# Shaping a minibinder against a HEPN domain-containing protein

A tyrosine stands out from a loop of the target, a HEPN domain-containing protein from the TACK group. Beside it run two valines and two lysines, and a nearby helix adds two phenylalanines to the site. The binder is a 69-residue miniprotein.

Target sequence: MMEMSIFAKFAKKYFEESEKDLERATRAFNVNDYSQAVFYAQQSVEKGVKAMLEFKKKVVYNHGPELISIFSDTFSSEWREEYNTIVEALEYLTEYYTRARYPFLFRGEVYGPSDIITKDIAEKGIELAKKTIKVVKDFLRRNNII

Starting binder: SNNFVIDADSLTLDDLYNLVEYYRLVKKSGEESEDYVQGFRDAVRRAIESHPGISEEEREELLRLLDEQ

Co-folded model of the target and the binder:
């Protein structure tokens, strides 16, 4: 059997770490730590996307909005409908992750990140992360990485 | 098509060493085009040269390792 390329090895490791982060998100949700659930869900999705990018020999050390455009450009010629779920997950989780970075004022009161991440926000984030991981897993299986 | 998106500001010293080693493994494999290998080297070189948080000694060592072989 031919040995895996370094790109394939990195892709596999990114995916394994994405699965661990999804499990961490689920545990945080189950103990009502919704801000941590969103944090780990975002990390899970990001690493899953990086696994797919690494398989395509895209060496990316960047975060946030740029990742959406990199993913979309990389897969544009071989786009699958289920990749829309990945874009949705990146958009949703980056928005809530970014919005919750700093305390803010509203009508004279100071709010922190944990004040704005509700159960419903975290539940949707985890749902999108689970769907993303399934799409990434199917991709890596089709390409004999896992 | 830009195969390398490396934001130097987001990297630790260990990340830079890992990138140099990653480049060297890809080059040594002989499996990628000359253009891809050159692009990888150029991207890693730029990240080392522009990195705001490493010492001049660390920068010189990384560049030496990048050019080795």
């Amino acid at each position: 059997m031919m040995e895996m390329s370094i790109f394939a090895k990195f892709a596999k490791k990114y995916f394994e770490e994405s699965e661990k982060d999804l499990e961490r998100a689920t545990r945080a949700f189950n103990v009502n730590d919704y801000s941590q659930a969103v944090f780990y869900a975002q990390q899970s999705v990001e690493k899953g996307v990086k696994a797919m990018l690494e398989f395509k020999k895209k060496v990316v050390y960047n975060h946030g909005p740029e990742l959406i455009s990199i993913f979309s450009d990389t897969f544009s010629s071989e786009w699958r409908e289920e990749y829309n779920t990945i874009v949705e997950a990146l958009e949703y989780l980056t928005e809530y992750y970014t919005r919750a970075r700093y305390p803010f004022l509203f009508r004279g009161e100071v709010y922190g990140p944990s004040d704005i991440i509700t159960k419903d926000i975290a539940e949707k984030g985890i749902e999108l992360a689970k769907k993303t991981i399934k799409v990434v897993k199917d991709f890596l299986r089709r390409n004999n990485i896992i | 098509s830009n195969n390398f998106v490396i934001d130097a500001d987001s990297l630790t010293l260990d990340d830079l060493y890992n990138l140099v080693e990653y480049y060297r493994l890809v080059k040594k494999s002989g499996e990628e085009s000359e253009d891809y290998v050159q692009g990888f080297r150029d991207a890693v070189r730029r990240a080392i040269e522009s990195h705001p948080g490493i010492s001049e000694e660390e920068r010189e060592e990384l560049l030496r390792l990048l050019d080795e072989q």

Every structure and outcome here comes from computation, and none has been confirmed by experiment.

At the start, the binder's N-terminal loop pairs like a strand with the target's V59 and Y61, through backbone hydrogen bonds from N3, V5 and D7. Side chains from the binder's first two helices and the loop between them reach the target's F7, K57 and neighbouring residues. Each trial edits the parent sequence, meaning the best design so far, and is compared with it.

## The N-terminal loop and first helix

The I6L/A8P variant is thought to leave this binder better able to bind the target. In the binder's N-terminal loop, I6 lies against the target's Y61, whereas L6 rests on V59, and the binder's D15 now meets Y61. Position 8 makes no lasting contact as alanine or proline. Leucine may fit better and proline may stiffen the loop, but their effects cannot be separated. Both edits enter the parent sequence.

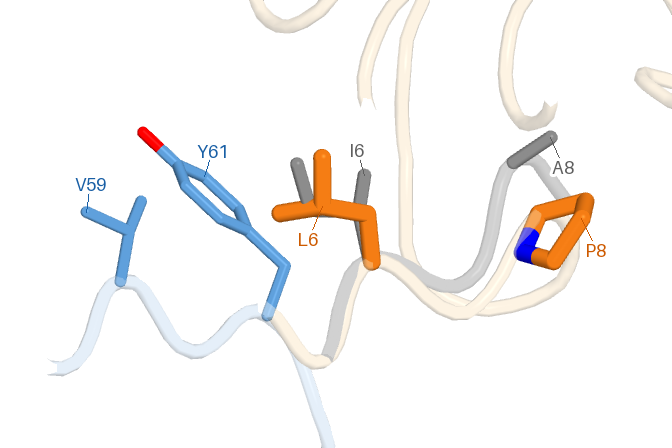
I6L/A8P near the target's V59 and Y61, with old side chains gray, new ones orange and target residues blue, as in all close-ups. Here and below, any dashes link polar atoms that lie close in one sampled model; the text goes by what most predictions agree on, which may be fewer bonds.

With Y22R/E31D, the predicted hold of the binder on the target tightens. In the first helix, Y22 touches the target's I6, F7, F10 and V59 and hydrogen-bonds to E54. Arginine gives up I6, keeps the other nonpolar contacts and forms a salt bridge with E54. Loop residue 31 goes from grazing the target's S5 to no stable contact. The charge pair is a plausible, though untested, source of the gain. Both edits are kept.

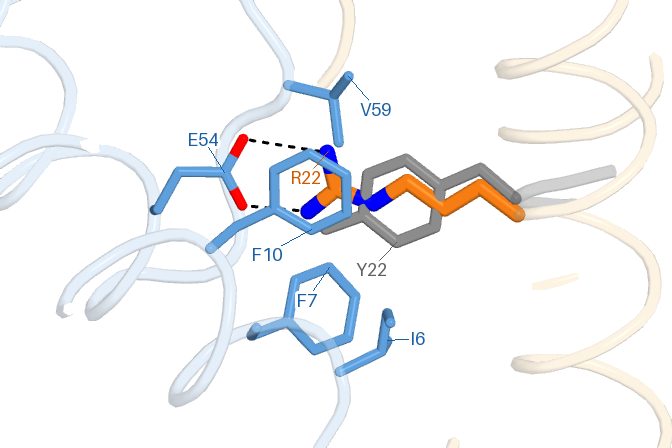
Y22R with the target's I6, F7, F10, E54 and V59.

What F4Y/L11V does to predicted binding is weaken it greatly. The binder's F4 sits against the target's V59, but tyrosine only brushes it, and L6 loses that valine too. Loop residue 11 still touches the target's Y61, now joined by the binder's S10. The added hydroxyl may suit this nonpolar spot poorly, though either edit could contribute.

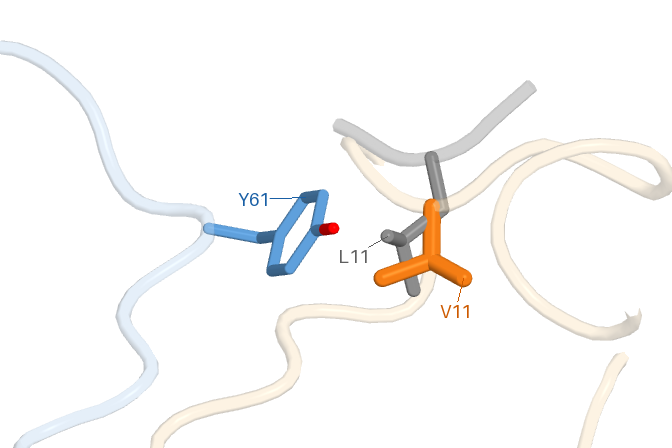
L11V beside the target's Y61.

On this prediction, V26Y would make binding much weaker. V26, in the first helix, rests on the target's F7, and tyrosine reaches the target's I6 as well. The extra contact does not explain the loss, although a large ring may crowd a space suited to valine.

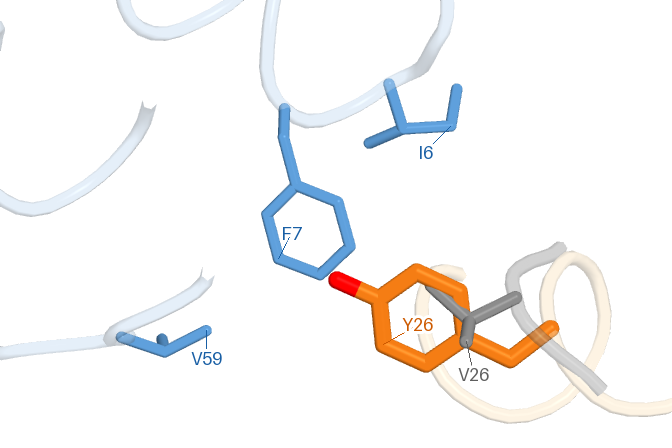
V26Y with the target's I6, F7 and V59.

## The backbone pairing

The F4Y/D7E variant is expected to be far less able to bind, and its placement on the target is uncertain. In the parent sequence, F4 covers the target's V59 and D7 pairs with the backbone of Y61. Glutamate keeps the charge and could in principle make the same backbone bond, so suspicion falls on F4Y, now present in two setbacks.

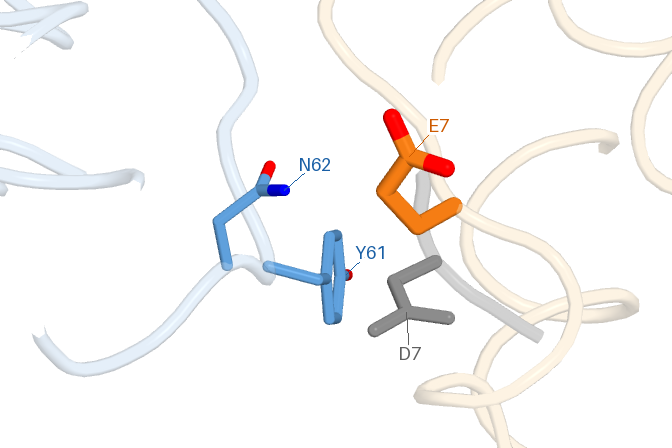
D7E near the target's Y61 and N62.

With N3K, the modelled hold on the target loosens. Either residue at this loop position keeps the backbone hydrogen bond to the target's V59, so the contacts leave the loss unexplained. A positive charge may be unwelcome near the target's K57 and K58.

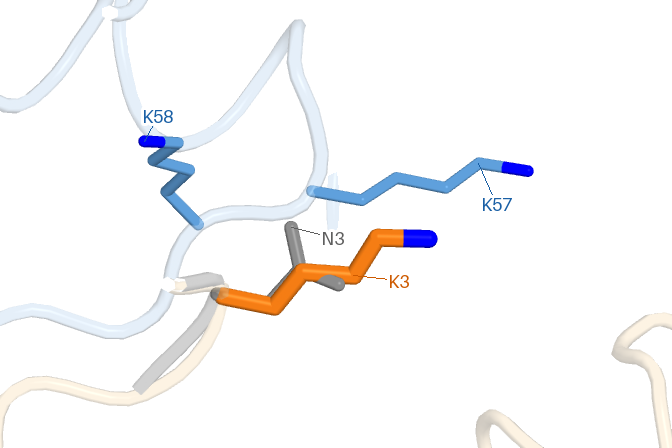
N3K beside the target's K57 and K58.

F4L sharply weakens computed binding. Leucine still touches the target's V59, and the binder's F40 gains the target's F7. However, L6 loses V59 and D7 loses its backbone bond to Y61. This lone edit suggests that the phenylalanine ring helps position the surrounding loop, which being hydrophobic is not enough to do.

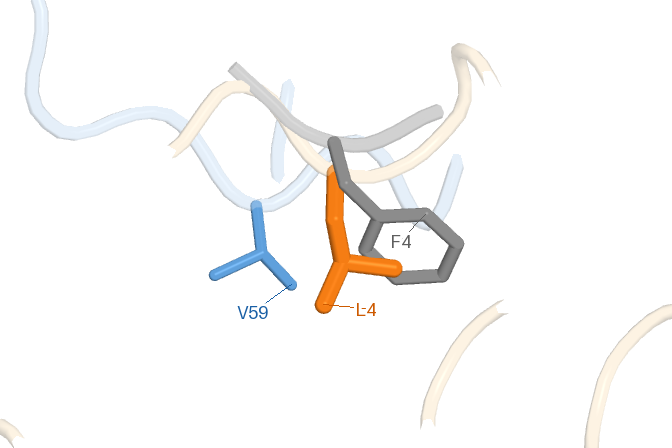
F4L against the target's V59.

## The target's lysines, valines and aromatic rings

On this prediction, E32L would make binding essentially no different, and the parent sequence stays. From the loop between the first two helices, E32 lies against the target's F7 and K57 and forms a salt bridge with the lysine. Leucine keeps only the packing on K57. The bridge thus appears dispensable, perhaps because water competes for these charges or nonpolar contact compensates.

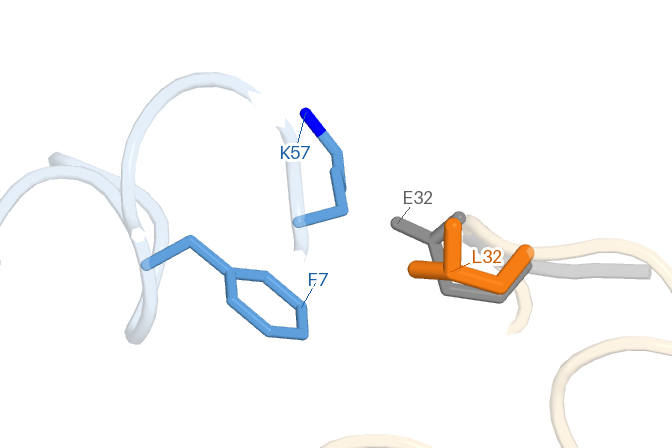
E32L with the target's F7 and K57.

The F4L/L19F variant is thought to bind far less well, with no reliable arrangement of the complex. It replaces the ring on the target's V59 and enlarges L19, the first-helix residue against the target's Y61. Since F4L is already costly alone, this trial says little about L19F.

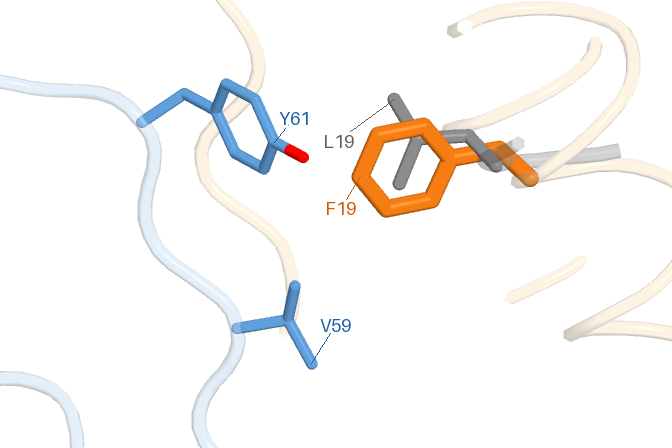
L19F near the target's V59 and Y61.

With L6V, the predicted hold becomes much looser. Leucine rests on the target's V59, while the shorter valine only skims V59 and Y61. Farther away, the binder's R22 and E32 both lose the target's F7. Position 6 seems to need more reach, and shortening it may shift the whole binder.

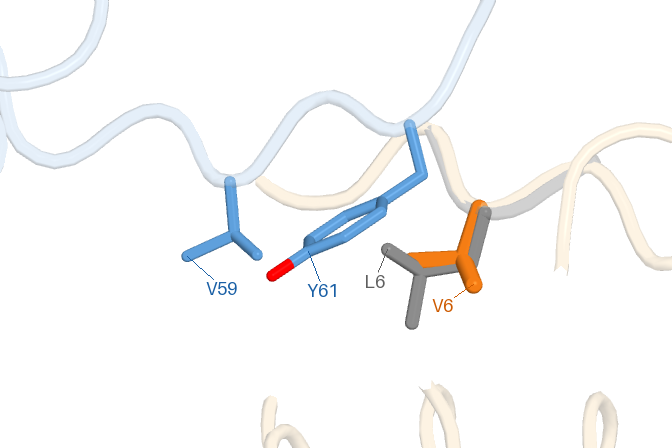
L6V with the target's V59 and Y61.

What N3L/V37L does to modelled binding is weaken it severely. L3 keeps the backbone bond to the target's V59 and adds packing on K58, while position 37, in the second helix, has no persistent target contact either way. The binder's R22 and L25 gain the target's I6, but D7 loses its bond to Y61 and E32 leaves the target's F7. The binder appears to settle differently, and either edit could be responsible.

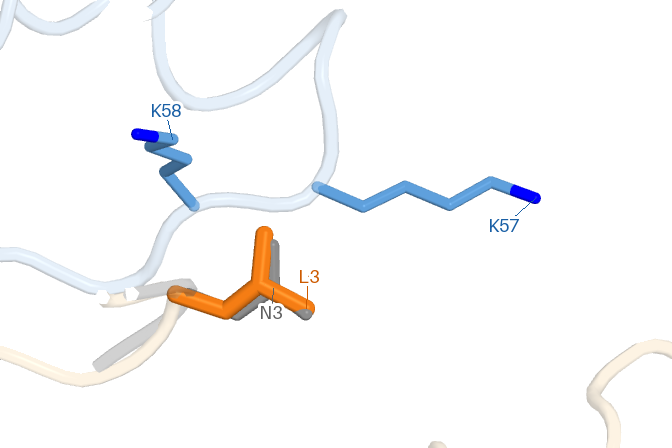
N3L beside the target's K57 and K58.

On this prediction, V5L/L19W would make binding far weaker. L5 preserves valine's backbone bonds and its packing on the target's V60 and I70. W19, however, sits on the target's V59 instead of Y61. The binder's R22 loses the target's F7 and V59, and D7 loses its backbone bond. New contacts from the binder's N3, L6 and S10, to K58, V60 and Y61 respectively, do not compensate. Bulky tryptophan is the likelier cause, though it is not tested alone.

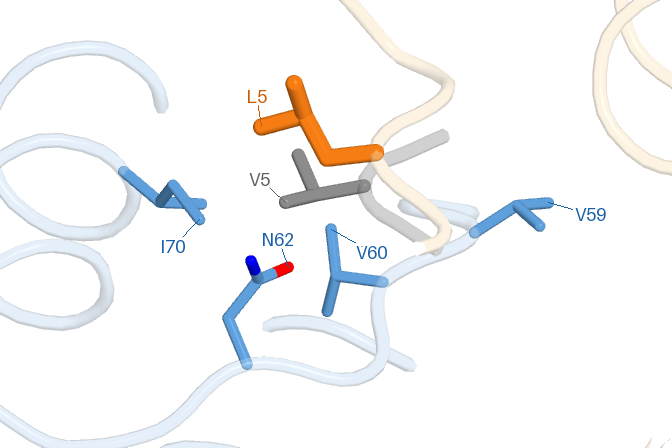
V5L with the target's V59, V60, N62 and I70.

The L19F/R22L variant is predicted to be much less able to bind, and the model cannot place it with confidence. Both edits lie in the first helix. One enlarges the residue against the target's Y61, and the other removes the charge that pairs with E54. Crowding, the missing polar partner or both could account for the result.

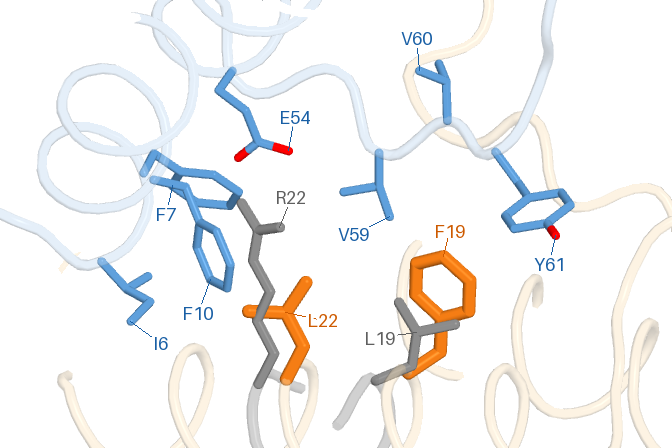
L19F/R22L with the target's I6, F7, F10, E54, V59, V60 and Y61.

With Y36V, the computed hold loosens drastically, and the binder's position becomes doubtful. From the second helix, Y36 lies against the target's F7 and K57 and hydrogen-bonds to the backbone of K57. Valine has neither the ring nor the hydroxyl, so it probably cannot do either job.

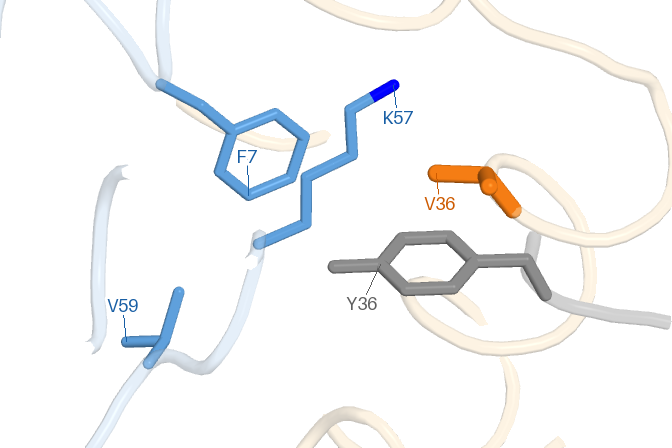
Y36V near the target's F7, K57 and V59.

## The paired strand and the helix contacts beside it

L6P greatly weakens predicted binding and yields no dependable model of the complex. It removes the leucine on the target's V59, right between the backbone-paired residues V5 and D7. Proline lacks a backbone NH and restricts the chain's angles, which probably disrupts this strand-like stretch.

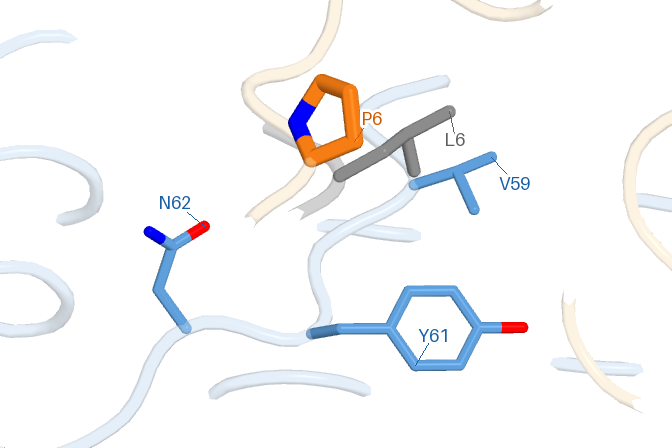
L6P near the target's V59, Y61 and N62.

On this prediction, F4Y/L6F would make binding much weaker, again without a trustworthy placement. Both of the original side chains rest on the target's V59, and both replacements are larger. Every variant carrying F4Y has fared badly, so this result need not count against F6.

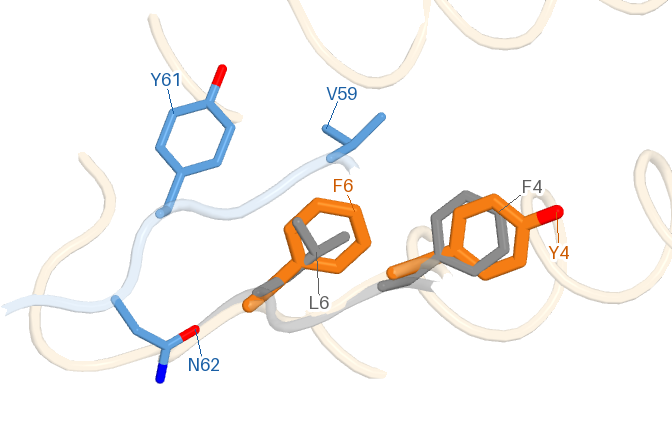
F4Y/L6F with the target's V59, Y61 and N62.

The L25F/E32A variant is expected to leave the binder far less able to bind. In the first helix, F25 makes fuller contact with the target's I6 than leucine does. A32 loses the salt bridge and scarcely reaches the target's F7 and K57. The backbone of the binder's D31 gains a hydrogen bond to K57, while R22 loses F7. Since E32L tolerates losing the bridge, reduced packing at 32 or added bulk at 25 is a better explanation.

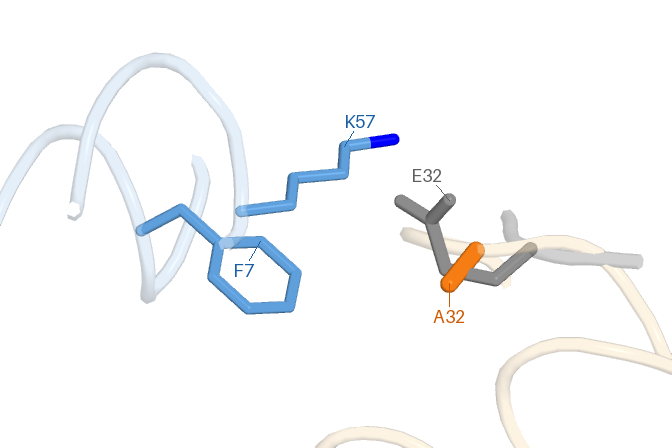
E32A with the target's F7 and K57.

With L6F/L11V, the predicted hold is about unchanged, so the parent sequence is retained. F6 spans the target's V59 and Y61, and V11 still touches Y61. The binder's D7 trades its backbone bond with Y61 for hydrogen bonds to N62, and comes near the target's like-charged E66. Gains and costs may cancel. That these edits are tolerated together points further to F4Y in their earlier pairings.

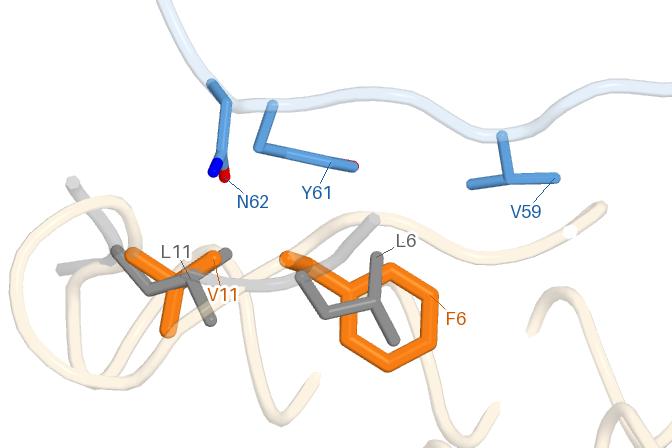
L6F/L11V with the target's V59, Y61 and N62.

What V5Y does to predicted binding is strengthen it. Tyrosine keeps the backbone bonds to the target's V59 and Y61 and the packing on V60 and I70. The binder's N3 now packs against and hydrogen-bonds to the target's K58, while D7 loses its bond to Y61. The partners of position 5 are unchanged, but its ring may cover them more fully. The edit is carried forward.

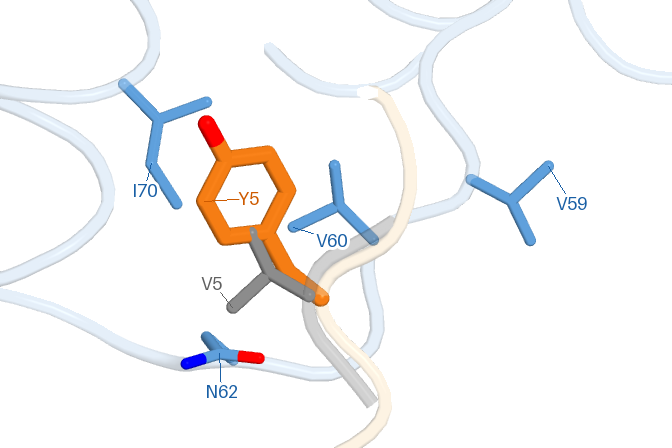
V5Y with the target's V59, V60, N62 and I70.

## The whole interface

The best design carries V5Y/I6L/A8P/Y22R/E31D. It is predicted to bind far better than the starting binder, and its interface is modelled with confidence.

Final binder: SNNFYLDPDSLTLDDLYNLVERYRLVKKSGDESEDYVQGFRDAVRRAIESHPGISEEEREELLRLLDEQ

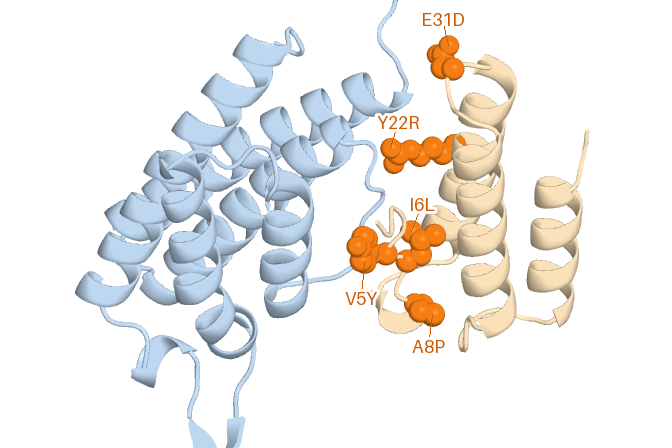
The final complex, with the target pale blue, the binder pale orange and side chains that differ from the start as orange spheres.

The predictions favor a binder that pairs its backbone with the target's V59 and Y61 through positions 3 and 5. Along that stretch, they prefer asparagine at 3, phenylalanine at 4 against V59, and tyrosine at 5 over V60 and I70. Position 6 needs a hydrophobic side chain with reach: leucine serves, and phenylalanine is tolerated alongside V11. The binder's L11, D15 and L19 surround the target's Y61.

Around the target's F7, the predictions favor a compact valine at 26 and a tyrosine at 36 that also bonds to the backbone of K57. Arginine at 22, introduced together with D31, combines nonpolar packing with a salt bridge to E54. Position 32 accepts glutamate or leucine against K57.

The modelled outcomes argue against lysine at 3, leucine at 4, valine or proline at 6, tyrosine at 26 and valine at 36. Tyrosine at 4 and aromatic residues at 19 also look best avoided, although that evidence comes only from paired edits.